Side-chain recognition in an antibody Fv designed against a HINT protein

The target is a histidine triad nucleotide-binding (HINT) protein from Aminiphilus, possibly a single domain of it: MNEMCLFCGICRGAVAAQVIRQDEWTVSFRDINPVAPGHVLVVPRKHVPSAAQCDDPEMWGHLMCAVVETARAVGFEERGYRLVVNCGEEACQTIPHLHVHLLSGRRFSWPPG

The starting Fv, numbered sequentially along its heavy (H:) and light (L:) chains, is: VH: DVQLQESGPGLVKPSQSLSLTCSVTGYTYNLNEDWNWIRQFPGNKLEWMGYIDYFGETAYNPSLKNRVSITRDTSKNQFFLKLNSVTAEDTARYYCTRTVNGKMYWGQGTLVTVSA VL: DIVMTQSQKFMSTSVGDRVSITCKASQNVYNVVAWYQQKPGQSPKLLIYSASTRHTGVPDRFTGSGSGTDFTLTINNMKSEDLADYFCQQSLSTSETFGAGTKLELK

The predicted pose of the binder on its target:
């Protein structure tokens, strides 16, 4: 029962977003508070609260394939990109709906964090 | 432009079922959109009744106590409202709507009167 | 259900006025609020979505503001064609809800 979830609302069209691409399982849209010149979120349509609560290999497959196709569509391949999935408070997960950050457009630091 | 047009009987007897059709013309295919039924009572109060999405999943207003169902026929670009066991309190103007990317678009509405 | 309260049922106004219509949500709806205008005999028309984004074709004298629970629709330089009913709506929850409406009238 995820009646009050921003990302579920985006997936069903009730909440406005800059949608880049979508398929039967996922929606990709731009982050409204970007932390890199290219910052896209890729989310499952099904409400999964966190990475720790997704034990469906098919969902992970759909999600990761959608991330790669989205990176291709927005042109992030040439410079490279970083994928980040935050799980839990100390990892800075703020929205309780599984999402992949797709980041590109600048040099990123190593190590992460 | 996408156009929505409601149709159905304007008069329904108490205890019977209300059935309406929403006919959609124009460009319609979007994976993240909802198709809704909303009614407006005398006195202008608006009530969301339910939606059906692109994948055929539905959700309904709990206050309608399982009296409502929404179905569709994608081959005809139509979706349907059925409201069972109507009373005079169901007299209203019924709208079909389309929500896409946070924006709701309304049909013209059809008046349904429940009277003996 | 999230209750959307428009405390002003009627407002008397004059052409040229600044008019502010308020809407309060019973719980946090972020910015997932829309405003509609309805004239007699017509269906509601979208004015504002996402609390402050004007829909295409809406004059810039209409502005929306607020987030969380408190929302305002403001009409600057009111025109006679703006006399109508105005409704707020939240669509964050699956069971979407509307305010009871505010009717603008000439004094």
């Amino acid at each position: 029962m995820n009646e009050m979830c921003l990302f579920c609302g985006i997936c069903r069209g009730a909440v406005a977003a800059q949608v880049i691409r979508q398929d039967e399982w996922t929606v990709s849209f731009r982050d409204i508070n970007p932390v890199a010149p290219g910052h896209v979120l890729v989310v499952p349509r099904k409400h999964v609260p966190s990475a720790a609560q997704c034990d469906d290999p098919e969902m992970w497959g759909h999600l990761m394939c959608a991330v790669v196709e989205t990176a291709r569509a927005v042109g992030f391949e040439e410079r490279g990109y970083r994928l980040v999935v935050n799980c839990g408070e100390e990892a800075c997960q703020t929205i309780p709906h599984l999402h992949v950050h797709l980041l590109s457009g600048r040099r990123f630091s190593w190590p992460p964090g | 432009d996408v156009q929505l047009q409601e149709s159905g009987p304007g008069l329904v007897k108490p205890s019977q079922s209300l059935s309406l059709t929403c006919s959609v013309t124009g460009y319609t295919y979007n994976l993240n959109e909802d198709w809704n039924w909303i009614r407006q009572f005398p006195g202008n109060k608006l009530e969301w009744m339910g939606y059906i999405d692109y994948f055929g999943e539905t959700a309904y207003n709990p206050s309608l106590k399982n009296r409502v169902s929404i179905t569709r026929d994608t081959s005809k670009n139509q979706f349907f409202l059925k409201l069972n066991s109507v009373t005079a309190e169901d007299t209203a103007r019924y709208y079909c709507t389309r929500t896409v990317n946070g924006k709701m678009y309304w049909g013209q509405g059809t008046l349904v009167t429940v009277s003996a | 259900d999230i209750v959307m309260t428009q405390s002003q049922k009627f407002m008397s106004t004059s052409v040229g006025d600044r008019v502010s219509i308020t809407c309060k949500a019973s719980q946090n709806v972020y910015n997932v609020v829309a405003w509609y205008q309805q004239k007699p005999g017509q269906s509601p028309k979208l004015l504002i979505y996402s609390a402050s984004t004007r829909h295409t074709g809406v004059p810039d004298r209409f502005t929306g503001s607020g987030s969380g629970t408190d929302f305002t629709l403001t009409i600057n330089n009111m025109k006679s064609e703006d006399l109508a009913d105005y409704f707020c709506q939240q669509s964050l929850s699956t069971s979407e809800t509307f305010g009871a409406g505010t009717k603008l009238e000439l004094k």

All structures and outcomes here are computed predictions, untested by experiment.

The first round combines H:N32L+H:G102Y, and its predicted annotation is strongly affinity-reducing. In the parent, H:Asn32 of CDR-H1 and H:Gly102 of CDR-H3 both form backbone hydrogen bonds with the target's Gly13 (unprefixed residues always belong to the target), and H:Asn32 also rests against Gln22. The variant cannot be placed reliably. Losing an amide or crowding the backbone with a ring could each be responsible.

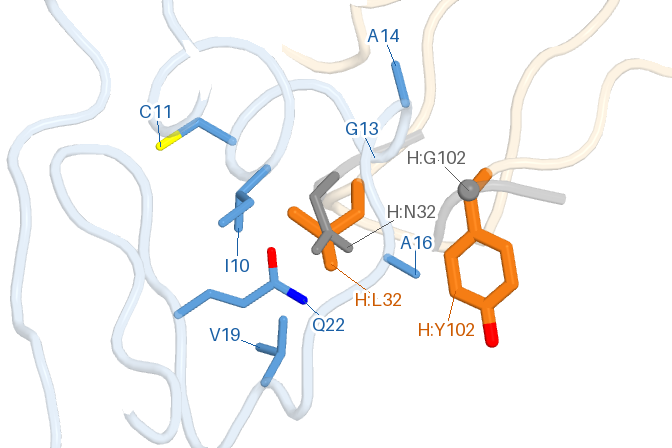
H:N32L+H:G102Y near Cys11, Gly13 and Gln22, with old side chains gray, new ones orange and target residues blue. These views use one predicted model apiece and draw its polar contacts as dashes; some don't hold up in repeat predictions, and the text doesn't count them.

With H:N32E in place, predicted binding is weaker than for the parent. Glutamate keeps the Gly13 backbone bond and the Gln22 contact, so the contacts do not explain the loss. Its extra length or charge may fit poorly here.

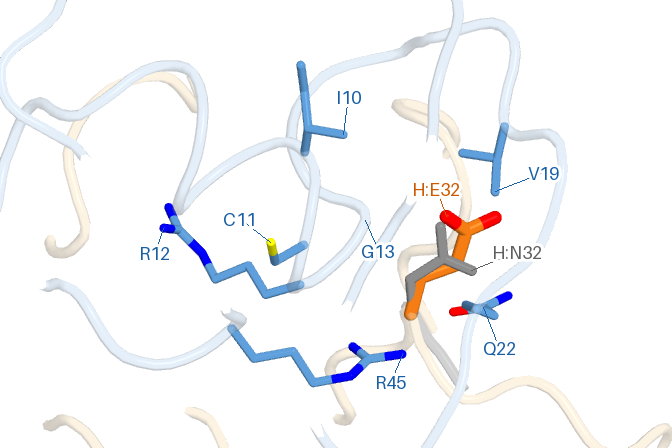
H:N32E beside Cys11, Gly13, Gln22 and Arg45.

In this model, H:G102R appears to leave the binder much worse at binding the target. No dependable arrangement of the complex emerges. Glycine's lack of a side chain probably eases the close backbone approach to Gly13. The parent stays.

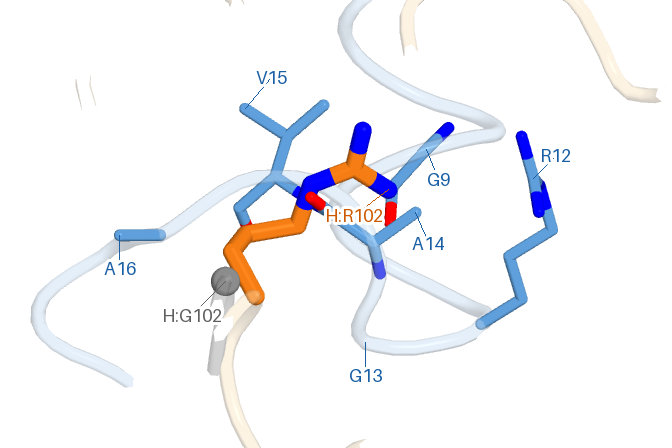
H:G102R overlaid on the parent's pose, near Gly13, Ala14 and Ala16.

The predicted annotation for H:D34E is affinity-enhancing. This CDR-H1 acid keeps its salt bridge to Arg12, though it no longer packs against that residue. Nearby, H:Asn32 trades its Gly13 bond for contact with Cys11 and a hydrogen bond to Arg45. The longer side chain may let the loop settle differently, and the variant becomes the parent.

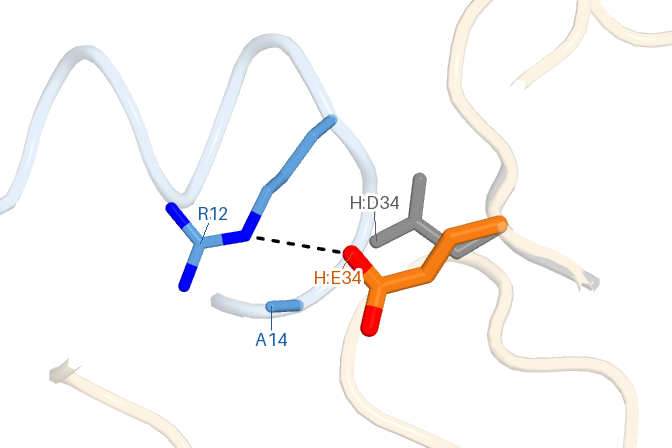
H:D34E with Arg12 and Ala14.

With H:N32D+H:V100T+H:G102H+L:Y30W in place, predicted binding is far weaker. In the parent, H:Asn32 hydrogen-bonds to Gln22 and Arg45, H:Val100 grazes Gly13, H:Gly102 bonds to its backbone, and L:Tyr30 lies against Leu6. The variant's position is uncertain, and no single edit can be blamed, although positions H:32 and H:102 have each proved sensitive alone.

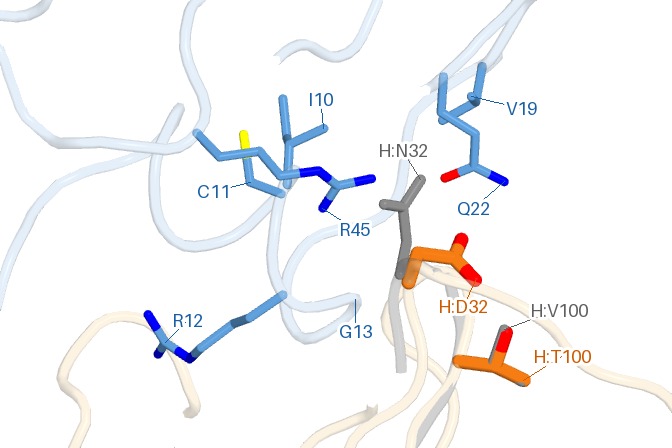
H:N32D and H:V100T overlaid on the parent's pose, near Gly13, Gln22 and Arg45.

In this model, L:L92I appears to leave binding about the same. Both isomers give CDR-L3 a hydrophobic surface against Met4 and Leu6, and this patch seems indifferent to where the side chain branches. The parent is retained.

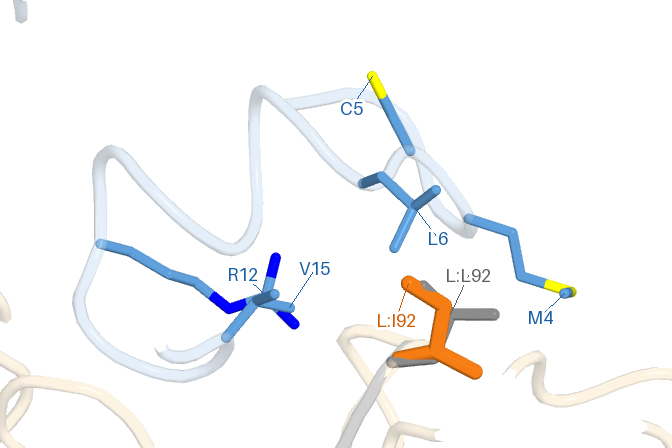
L:L92I beside Met4, Cys5 and Leu6.

For H:E33R+H:Y51H, the predicted annotation is affinity-reducing. Position H:33 only brushes Arg12 with either charge, while the smaller histidine gives up most of the packing that H:Tyr51 of CDR-H2 makes against Arg12. H:Asn32 also loses Cys11 and Arg45. Thinner cover for Arg12 and a new positive charge near it are both plausible causes.

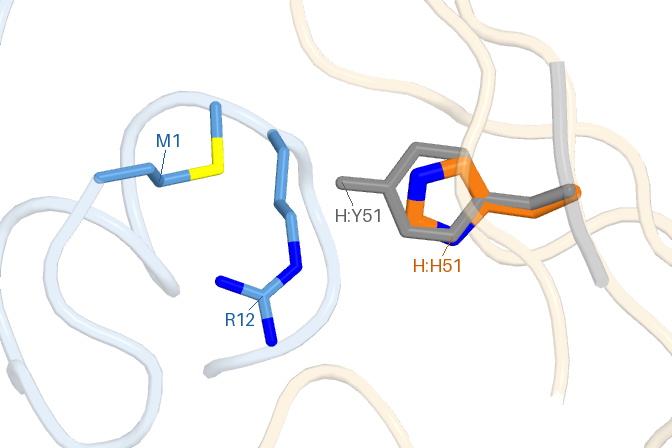
H:Y51H with Met1 and Arg12.

With H:G102R+L:S93G in place, predicted binding is weaker than for the parent. This time H:Arg102 is accommodated, bonding to the Gly13 backbone and touching Ala14 and Ala16, but L:Gly93 lacks the serine's backbone bond to Arg12. Contacts shift elsewhere too: H:Tyr51 gains a hydrogen bond to Arg12, while CDR-H1 loses contacts with Cys11, Gln22 and Asp23. Making room for the arginine may cost more than it returns.

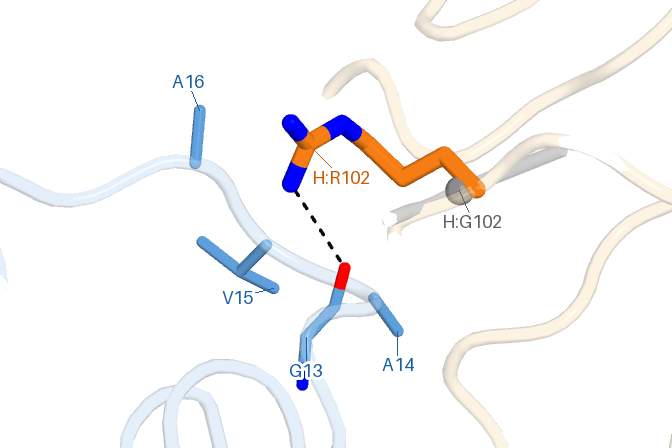
H:G102R near Gly13, Ala14 and Ala16, with the parent overlaid on the variant's pose.

In this model, H:E34L+H:T99L appears to leave the binder better at binding the target. H:Leu34 replaces the salt bridge with packing against Arg12, and H:Leu99 sits against Ala14, which threonine only skimmed. H:Tyr51 loses its Arg12 contact. Arginine has an aliphatic stem as well as a charged tip, so nonpolar contact may compensate for the lost ion pair. The edits share the credit, and both enter the parent.

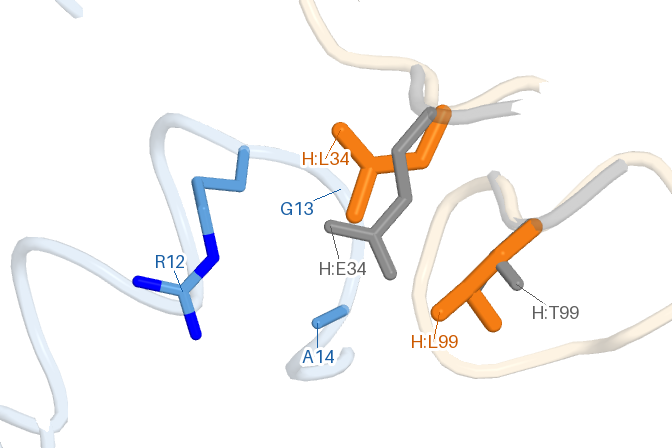
H:E34L+H:T99L beside Arg12, Gly13 and Ala14.

The predicted annotation for H:N101L+L:Q27V is affinity-reducing. H:Leu101 keeps the backbone bond to Gly13 but loses asparagine's contact with Ala16 and its hydrogen bond to the Ala17 backbone, which a hydrocarbon side chain cannot make. H:Asn32 also slips from Cys11. Position L:27 is marginal to Met4 either way, making the heavy-chain edit the likelier cause.

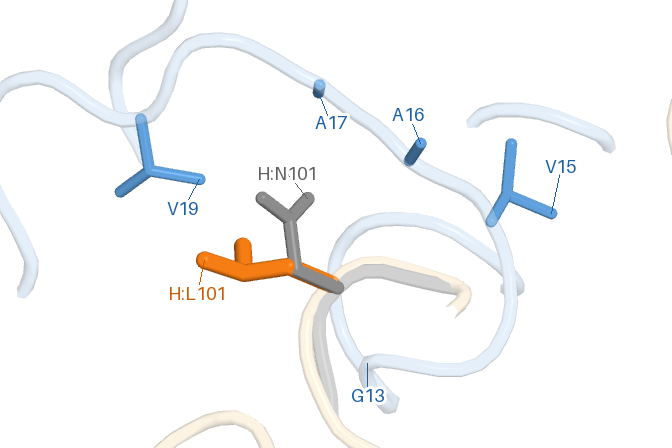
H:N101L near Gly13, Ala16 and Ala17.

With H:N32Q+H:L99R+L:S91R+L:S93R in place, predicted binding is far weaker, and the model finds no trustworthy placement. The edits lengthen the amide serving Gln22 and Arg45, and put arginine where H:Leu99 and L:Ser91 meet Ala14 and where L:Ser93 skirts Arg12. So much bulk and positive charge near a target arginine may be hard to accommodate.

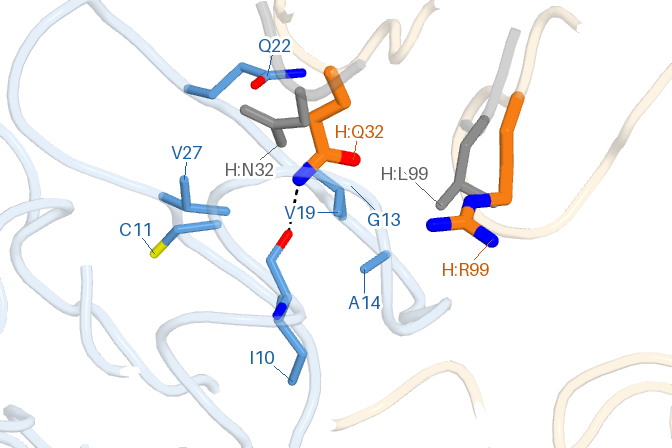
H:N32Q and H:L99R near Cys11, Ala14 and Gln22.

In this model, H:Y29K+H:L34T+H:K103L+L:L92Y appears to improve binding. H:Thr34 still packs against Arg12 and adds a hydrogen bond to its backbone. L:Tyr92 retains leucine's contacts with Met4, Leu6 and Arg12, while reaching Cys5 and bonding to the Met4 backbone. H:Lys29, like the tyrosine before it, makes no lasting contact, and H:Leu103 just reaches Gly13. H:Tyr51 regains Arg12, although some hydrogen bonds elsewhere disappear. Hydroxyl-bearing side chains that both pack and bond plausibly explain the gain, but no edit is isolated. All four pass to the parent.

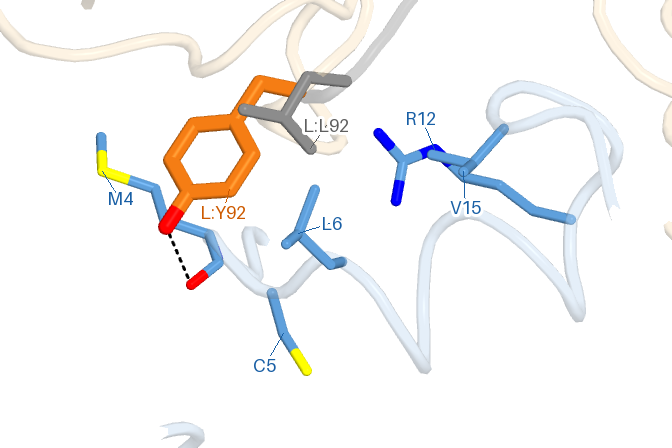
L:L92Y with Met4, Cys5, Leu6 and Arg12.

For H:N32F+H:A59W+L:S91D+L:S93Y, the predicted annotation is strongly affinity-reducing. The variant's binding mode is unresolved. Phenylalanine cannot reproduce the side-chain hydrogen bonds of H:Asn32 to Gln22 and Arg45, and both replaced serines had backbone bonds to Arg12, whereas H:Ala59 had no stable contact. The individual costs cannot be separated.

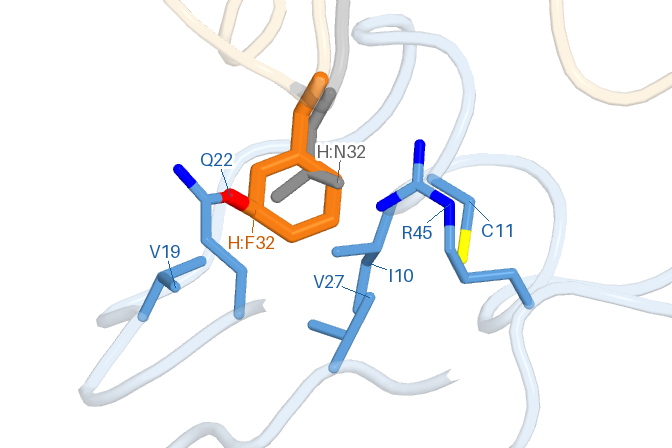
H:N32F near Cys11, Gln22 and Arg45.

With H:L31F+H:L99F+L:Y30V+L:S93Y in place, predicted binding is far weaker. Every edited position keeps its partners, and H:Phe31 even extends its packing from Gln22 and Asp23 to Glu24 and Arg45. The losses lie elsewhere: L:Ile2 and L:Gln27 leave Met4, and L:Thr94 loses a backbone bond to Asn2. The added rings may displace the target's N-terminal segment, though the contacts only partly account for so large a drop.

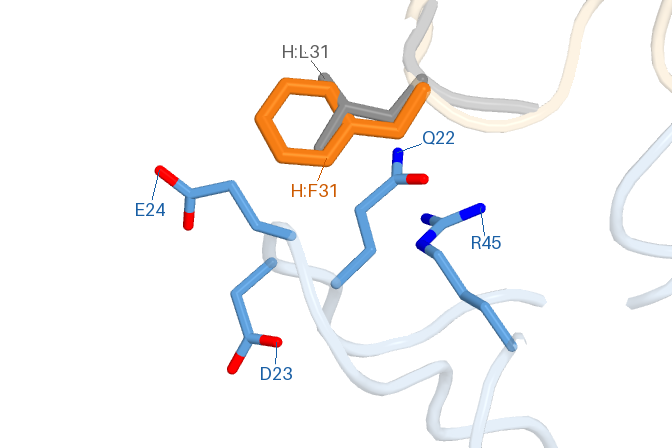
H:L31F beside Gln22, Asp23, Glu24 and Arg45.

In this model, L:Y30F appears to leave the binder no better or worse at binding. Either ring lies against Leu6, suggesting that the hydroxyl of this CDR-L1 tyrosine contributes little. H:Asn32 gains a backbone bond to Gln22 without evident benefit, and the parent stands.

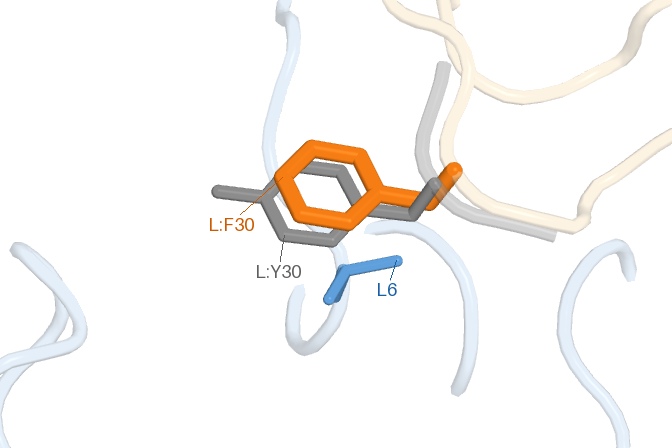
L:Y30F against Leu6.

The best design is therefore the round 12 variant, which differs from the start by H:Y29K+H:D34T+H:T99L+H:K103L+L:L92Y. It is predicted to bind far better than the start, through a confidently modelled interface: VH: DVQLQESGPGLVKPSQSLSLTCSVTGYTKNLNETWNWIRQFPGNKLEWMGYIDYFGETAYNPSLKNRVSITRDTSKNQFFLKLNSVTAEDTARYYCTRLVNGLMYWGQGTLVTVSA VL: DIVMTQSQKFMSTSVGDRVSITCKASQNVYNVVAWYQQKPGQSPKLLIYSASTRHTGVPDRFTGSGSGTDFTLTINNMKSEDLADYFCQQSYSTSETFGAGTKLELK

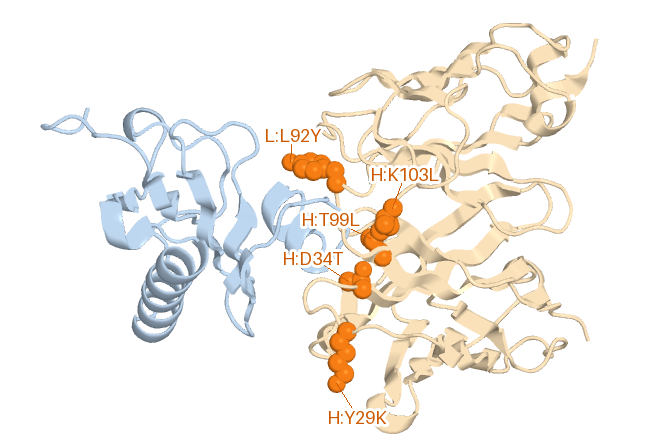
The final complex, with the target pale blue, the binder pale orange and side chains that differ from the start as orange spheres.

The predictions favor a binder that surrounds Arg12 and follows the neighboring backbone closely. Arg12 is served by a compact, hydrogen-bonding threonine at H:34, tyrosine at H:51 and the backbone of L:91 to L:93; a salt bridge appears dispensable. The stretch from Gly13 to Ala17 suits leucine at H:99, asparagine at H:101 and glycine at H:102. The short, neutral amide of H:Asn32 links Cys11, Gln22 and Arg45, with H:Leu31 and H:Phe55 covering the adjoining surface. Met4 and Leu6 call for hydrophobic partners, with either tested ring at L:30 and a tyrosine at L:92 that also bonds to the backbone.

The predictions disfavor replacing H:Asn32 or enlarging H:Gly102. Less certainly, since these edits came only in combinations, they argue against removing the H:101 amide, altering the serines at L:91 and L:93, and adding arginines or several bulky rings around Arg12.